# A minibinder for a PepSY domain-containing protein, round by round

The target was a PepSY domain-containing protein from *Rhodoblastus* sp., and the binder was a minibinder of 88 residues.

Target sequence: MRYLGIPLLVLAMSAAGGAAAQDDNRPVPERACFSAPETREKILANGLADPFALLRAQAAEQRAEAIAVKLCRQGDVYVYEIDLLRRDGRLIHSRVDARSGRLTAQQGRR

Starting design: MEEDEEYMTLPLPFKDSNGEYDYYLILFKESNIEKYAKLFAAYFRRKINSPEQLEDILNILQEYAERYSGNDTLRRILELIYEYLKSQ

Backbone model:
């Protein structure tokens, strides 16, 4: 009779397809990084330091131009990953603890 | 002094070495978008290791220039980055 596809119900089927999207076979991710809106949300929810203040501090310390910052998390630890470009073309990558502001790793600076 | 101007941000996806997208807040000052477009082109050039990665970044820059077509400043800096990256 009339069936129609009612349904929005629907199903689900898509949900079944979603089950195929489960990522059980992938290696466990060591870190996750966040989009801009997610970063803003994480900063507010976790009392993280201002990424722009930390970026400016790193740029001044390294005498380099501020290029980019992103928020990442590994386990329960939030870090800002900061890219700086020196006038001589060298790229510096700094990792800064997002709560304390302390530099935890740096590459490309010598 | 002139460093008191507030940065504008440009959220931009970038594919990492694992093949997953990371998201960057790319920063620039509106008063000097040509300087920053050159800086970002140089930045991307130092991160690119293959013609495939170059093509990915060029495609993302075009997509985001269309996405931000209602914001002249964002559209223009994206177009300038594209032009500098492709010409060099």
């Amino acid at each position: 009779m009339r069936y129609l596809g009612i349904p929005l119900l629907v199903l689900a089927m898509s949900a079944a397809g979603g089950a195929a999207a489960q990522d059980d076979n992938r290696p466990v991710p060591e870190r996750a990084c966040f989009s801009a809106p997610e970063t803003r949300e994480k900063i507010l929810a976790n009392g993280l330091a201002d990424p722009f203040a930390l970026l400016r501090a790193q740029a001044a310390e390294q005498r380099a131009e501020a290029i980019a910052v992103k928020l990442c998390r590994q386990g329960d630890v939030y870090v800002y990953e900061i890219d700086l470009l020196r006038r001589d073309g060298r790229l510096i990558h700094s990792r800064v603890d997002a709560r304390s502001g302390r530099l935890t790793a740096q590459q490309g600076r010598r | 002094m002139e460093e008191d101007e507030e940065y504008m941000t440009l959220p931009l996806p970038f594919k990492d070495s694992n093949g997953e997208y990371d998201y960057y807040l790319i920063l620039f000052k509106e008063s000097n978008i040509e300087k920053y477009a050159k800086l970002f082109a140089a930045y991307f050039r130092r991160k690119i290791n293959s013609p495939e990665q170059l093509e990915d970044i060029l495609n993302i820059l075009q997509e985001y220039a269309e996405r931000y077509s209602g914001n002249d400043t964002l559209r223009r800096i994206l177009e300038l980055i594209y032009e500098y990256l492709k010409s060099q």

Structures and binding outcomes alike were computed by models; nothing here was measured in a laboratory.

## Round 1: Y23→E, L27→I, A42→I

Three mutations were made to the starting design. Binder Y23, on strand 2, lay against target F34 and S35. L27, on the same strand, packed against target F52, L55 and A68 and shared a backbone hydrogen bond with I67. A42, on helix 1, only grazed target L85.

The trio was predicted to improve binding by a large margin, and all three mutations were carried forward. E23 kept S35 and its side chain hydrogen-bonded to the backbone of target A36. I27 kept the backbone pairing and sat against L55, A66 and I67, while I42 now packed on L85. The larger aliphatic side chain at 42 probably covered more of that leucine, but the round cannot say which mutation mattered most.

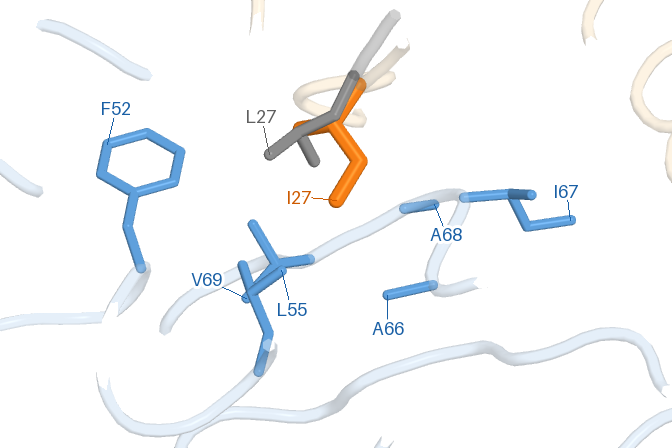
L27→I near target F52, L55 and I67, with the old side chain gray, the new one orange and the target's residues blue. Here and below, any dashes link polar atoms that lie close in one sampled model; the text counts only contacts that most of the models share.

## Round 2: L25→H, R46→P

L25, on strand 2, packed on target V69 and paired with it through the backbone. R46, on helix 1, hydrogen-bonded to the backbone of target G89.

Together the two were predicted to impair binding severely, so the running best stayed as it was. The binder shifted in its modelled pose. H25 rested on target S35 and A36 instead of V69, P46 kept no lasting contact, and I27 lost its backbone bond to I67. A polar histidine probably suited the spot beside V69 less well than leucine did, though the proline may have done as much harm.

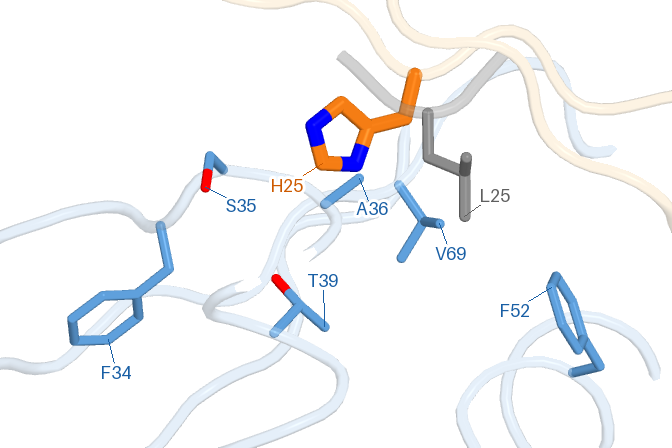
L25→H, with target S35, A36, F52 and V69 among the residues drawn.

## Round 3: Y36→M, Y43→E

Both residues sit on helix 1. Y36 hydrogen-bonded to target E65. Y43 packed on target I67, A68, D83 and L91 and also hydrogen-bonded to D83.

The pair was predicted to impair binding severely and was dropped. The model could not place the altered binder reliably, so there are no new contacts to read. One likely problem is charge: E43 would bring a negative group to a place where the target already has one, D83. The loss of Y36 could also have contributed.

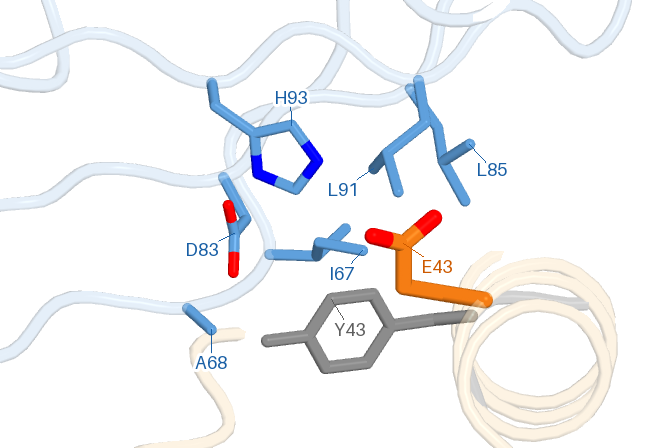
Y43→E laid onto the earlier design's pose, near target I67, D83 and L91.

## Round 4: R46→Q

This single mutation returned to R46 and its hydrogen bond to the backbone of target G89.

It was predicted to impair binding severely, and the running best was unchanged. Q46 still made the bond to G89, so the contacts at this position do not explain the result. The pose did shift: binder T9 lost target F52 and E23 lost S35, while E5 gained a salt bridge with R56. Glutamine lacks arginine's positive charge, which may have mattered, but that is only a guess.

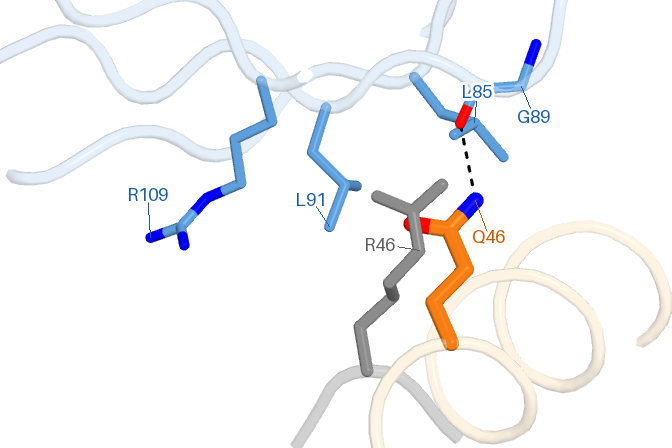
R46→Q, with target L85, G89 and L91 drawn.

## Round 5: I27→Y, L39→F, K47→A

I27 packed on target L55, A66 and I67 and held its backbone bond to I67. L39, on helix 1, packed on target E65, I67 and L85. K47, further along that helix, made only slight contact with D83 and H93.

The set was predicted to impair binding severely, and none of it was kept. Again the modelled complex was too uncertain to give contacts. Tyrosine is bulkier and more polar than isoleucine, which may have suited the greasy surroundings of position 27 poorly, but the other two changes share the blame.

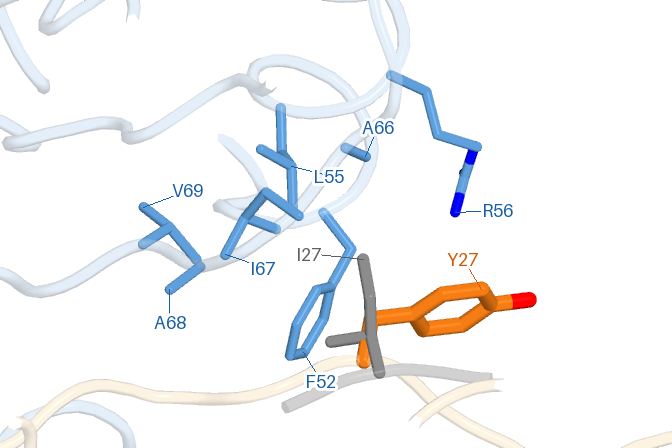
I27→Y, with target F52, L55, A66 and I67 among the residues drawn.

## Round 6: D22→E, K35→R, L39→A

D22, on strand 2, formed a salt bridge with target K70. K35, on helix 1, formed one with target E65, and L39 packed on E65, I67 and L85.

The combination was predicted to impair binding, though less drastically than the sets before it, and the running best stood. E22 bridged to both R31 and K70, and R35 kept its bridge to E65. A39, however, touched only L85. Alanine's small side chain probably gave up useful contact, although this round alone could not prove it.

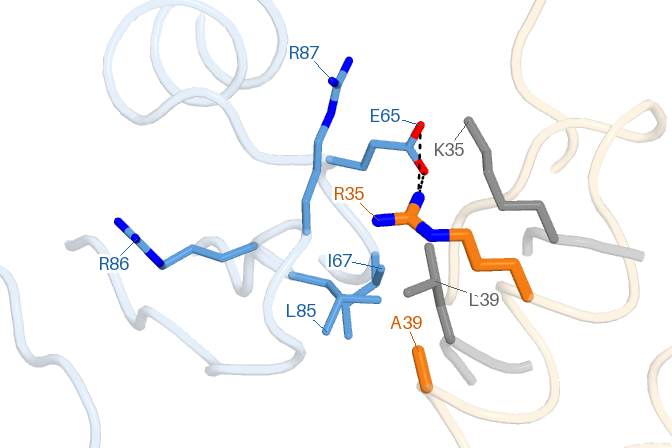
L39→A and K35→R, near target E65, I67 and L85.

## Round 7: L25→A

L25 was changed again, this time alone. It still packed on target V69 and paired with its backbone.

The mutation was predicted to impair binding severely and was not kept. A25 made only faint contact with target I67, A68 and V69, and the backbone bond to V69 was gone. The pose shifted too, and E23 lost both S35 and its bond to A36. Alanine was probably too small to hold this part of the strand in place.

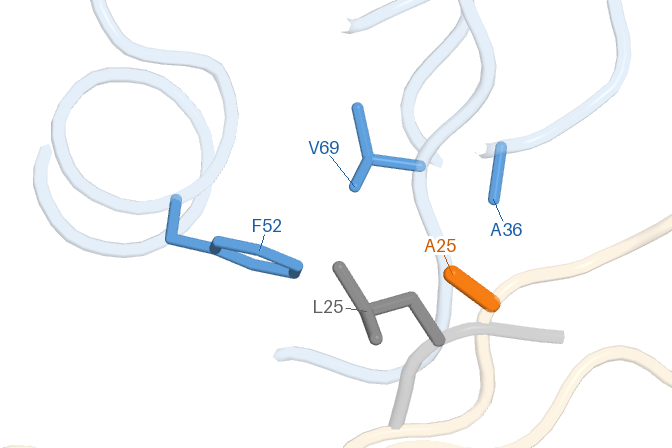
L25→A beside target A36, F52 and V69.

## Round 8: E5→L, I42→L, K47→H

E5, in a loop, used its backbone to hydrogen-bond with target R56. I42 packed on target L85, and K47 lightly touched D83 and H93.

The three were predicted to impair binding severely, so the running best remained. No dependable pose emerged. Histidine usually carries less positive charge than lysine, which may have weakened the attraction to D83, but nothing here separates that effect from the other two changes.

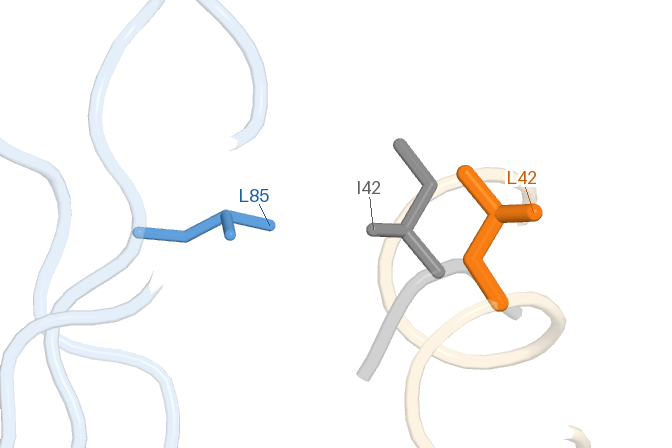
I42→L facing target L85.

## Round 9: D22→E

D22→E was now tested by itself, with D22 bridged to target K70.

It was predicted to improve binding clearly and became part of the running best. E22 formed salt bridges with both R31 and K70 and also packed on K70. Glutamate keeps the negative charge on a longer side chain, which probably helped it serve two positive partners. The result also suggests that the loss in round 6 came from K35→R, L39→A or both.

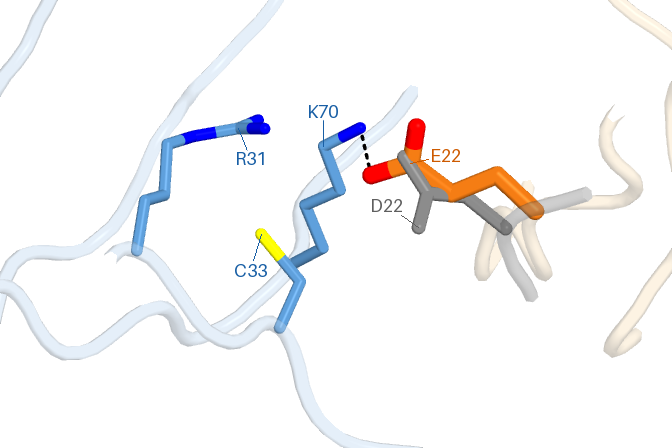
D22→E, with target R31, C33 and K70 drawn.

## Round 10: I26→F, L39→R

I26, on strand 2, brushed against target I67 and A68. L39 packed on target E65, I67 and L85.

The pair was predicted to improve binding clearly, and both mutations were carried forward. F26 packed firmly on I67 and A68. R39 gave up I67 and L85 but kept E65, adding a salt bridge to it. Opposite charges at 39 and E65 offer a likely reason, though the larger side chain at 26 may deserve as much credit. The gain came despite E5 losing its backbone bond to R56.

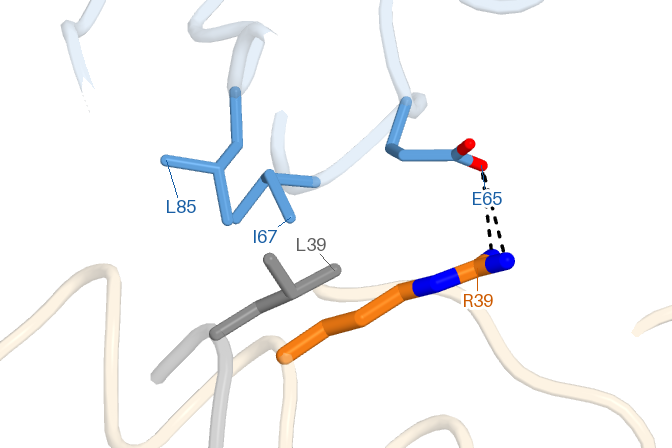
L39→R, with target E65, I67 and L85 drawn.

## Round 11: E22→N, F26→E, R39→S

All three positions had recently changed. E22 bridged target R31 and K70 and touched C33, F26 packed on I67 and A68, and R39 bridged E65.

The set was predicted to impair binding severely and was discarded. The model gave no trustworthy placement. The likeliest reason is that asparagine and serine are uncharged, so the partners of R31, K70 and E65 were lost together, but F26→E could also have been costly.

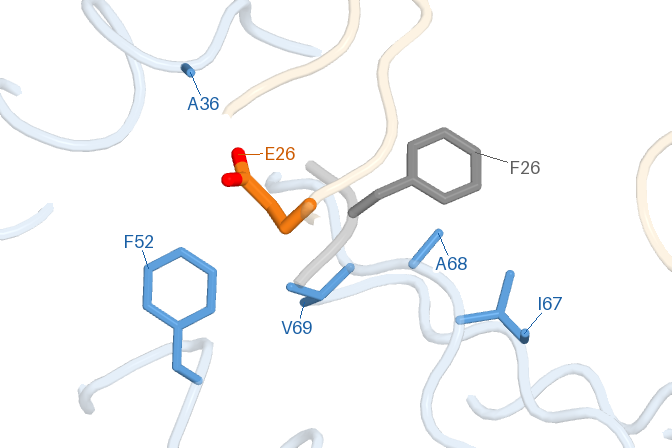
F26→E, with target I67 and A68 among the residues drawn.

## Round 12: Y43→F

Y43 packed on target I67, D83 and L91 and hydrogen-bonded to D83.

Changed alone, it was predicted to impair binding, and the tyrosine stayed. F43 still packed on I67 and D83 but lost L91 and the hydrogen bond. Phenylalanine has no hydroxyl group, which probably accounts for at least part of the loss. Nearby, R46 no longer packed on G89.

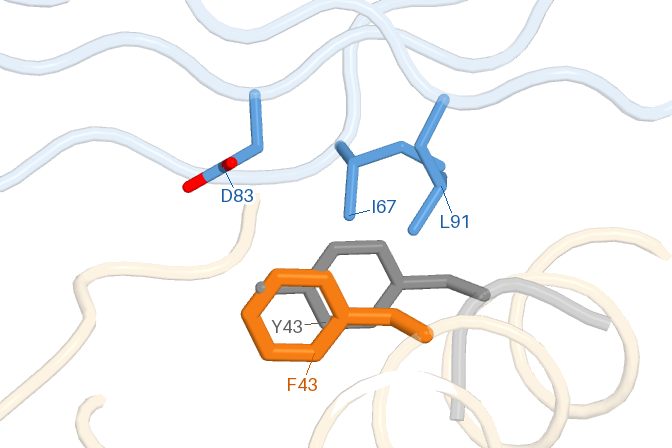
Y43→F beside target I67, D83 and L91.

## Round 13: P11→D, E23→V, F26→Y

P11, on strand 1, packed on target A36. E23 packed on S35 and hydrogen-bonded to the backbone of A36, and F26 packed on I67 and A68.

Together these were predicted to impair binding severely, and the running best held. D11 still touched A36, V23 kept only S35, and Y26 kept only A68. Valine's side chain cannot form a hydrogen bond, so the link to A36 was lost. How much each change cost remains unknown.

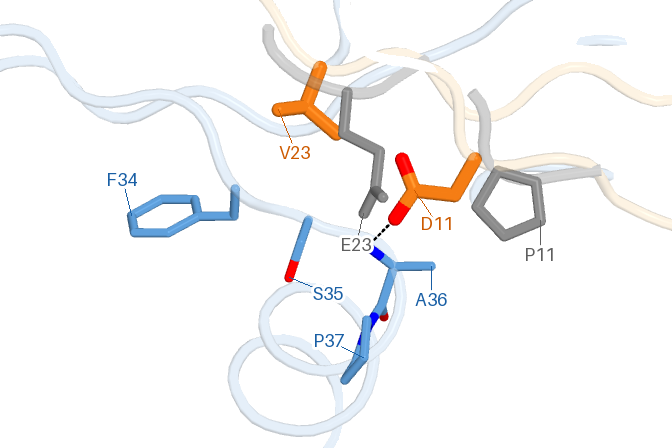
E23→V and P11→D, near target S35 and A36.

## Round 14: K47→L

In the running best, K47 formed a salt bridge with target D83 and packed on L91.

Its replacement was predicted to impair binding, so lysine was retained. L47 still packed on L91 but had no charge to offer D83, a likely reason for the loss. The pose also shifted.

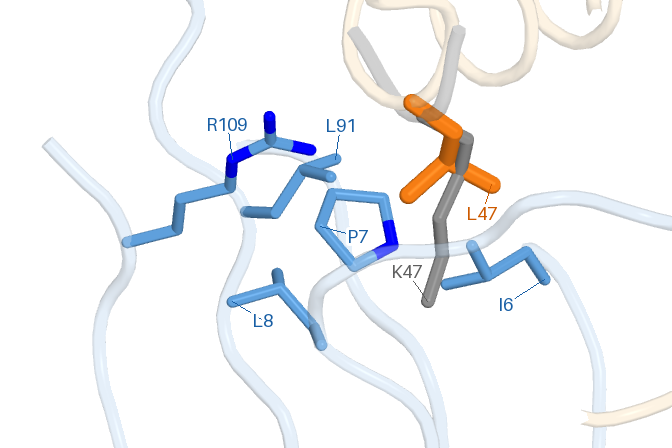
K47→L with the old binder laid onto the new pose, near target L8 and L91.

## Round 15: E22→Y, E23→M, K47→R

E22 bridged target R31 and K70, E23 held S35 and A36, and K47 bridged D83 while packing on L91.

The set was predicted to impair binding severely and was rejected. R47 kept both of lysine's contacts. Y22 touched C33 and K70 without a salt bridge, and M23 left S35 and A36 for target M13 as the pose shifted. Losing the negative charge at 22, opposite two positive residues, was probably part of the cost.

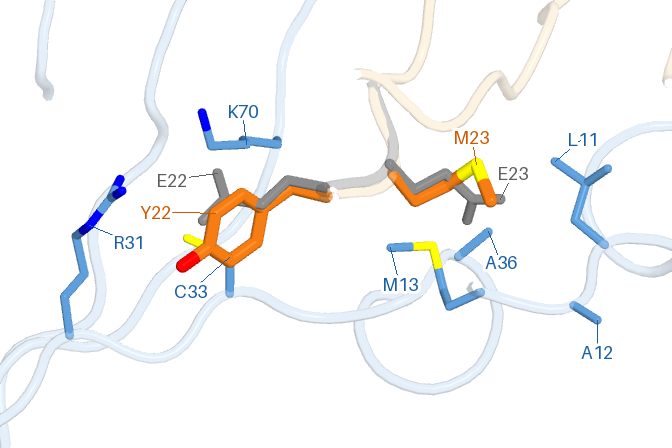
E23→M and E22→Y with the old binder laid onto the new pose, near target M13, R31 and K70.

## Round 16: I27→L, R39→K, R46→S

I27 packed on target F52 and L55 and paired with I67 through the backbone. R39 bridged E65, and R46 bonded to the backbone of G89 while packing on G89 and L91.

The trio was predicted to leave binding about the same, so it was not carried forward. L27 kept its contacts and added R56, K39 kept the bridge to E65, and S46 touched only L91. The first two swaps preserved greasiness and charge, which may be why little changed.

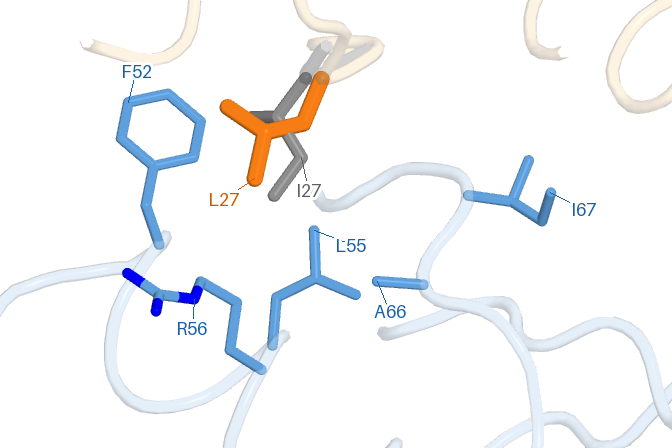
I27→L, with target F52, L55 and I67 among the residues drawn.

## Round 17: M1→Q, D4→K

Both residues sit in the loop at the start of the binder, and neither had a lasting contact with the target.

The pair was nevertheless predicted to impair binding severely, and the running best stayed. Q1 and K4 made no lasting contacts either. Elsewhere, P11 lost A36 and E22 lost C33, while E5 gained a salt bridge with R56. The contacts do not explain so large a drop.

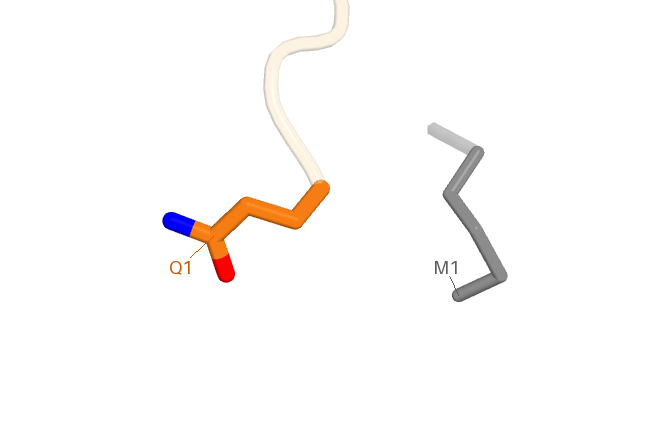
M1→Q with the old binder laid onto the new pose, where no target residue is close enough to be drawn.

## The final design

The overall best was the design from round 10, carrying Y23→E, L27→I, A42→I, D22→E, I26→F and L39→R. It was predicted to improve binding greatly over the starting design.

Final design: MEEDEEYMTLPLPFKDSNGEYEEYLFIFKESNIEKYAKRFAIYFRRKINSPEQLEDILNILQEYAERYSGNDTLRRILELIYEYLKSQ

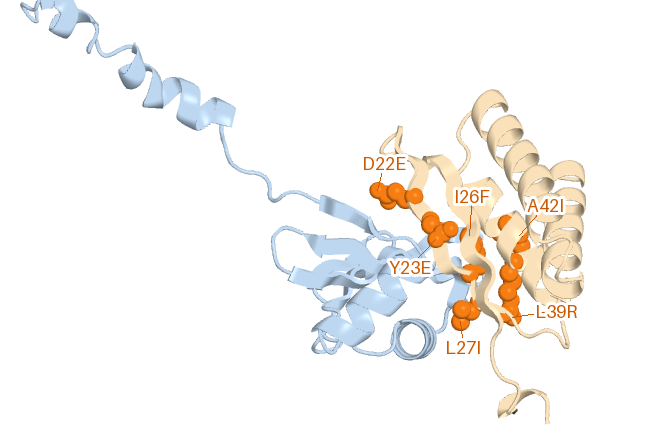
The whole final complex, with the target pale blue, the binder pale orange and the changed side chains as orange spheres.

## What this target wants from a binder

The predictions favor a strand and a helix whose charges answer the target's own. On strand 2, position 22 favored a glutamate facing R31 and K70; that gain was seen in isolation. Position 25 favored leucine beside V69, and alanine there was costly by itself. Position 27 seems to want an aliphatic side chain, with isoleucine and leucine both workable. Glutamate at 23 and phenylalanine at 26 belong to the best design, but their separate contributions were never isolated.

On helix 1, position 43 favored tyrosine, which both packs and hydrogen-bonds to D83, and position 47 favored lysine over leucine near the same aspartate. At 39, a positive side chain facing E65 looks suitable, since arginine and lysine both appeared in designs that did well. Isoleucine at 42 fits against L85, though it was never tested alone.

The predictions advise against removing charge at 22 or 47, or shrinking the side chain at 25. Position 46 is less settled: glutamine alone was harmful, yet serine was tolerated alongside two other changes. The loop at the start of the binder also deserves caution, because changes there were costly for reasons the contacts do not show.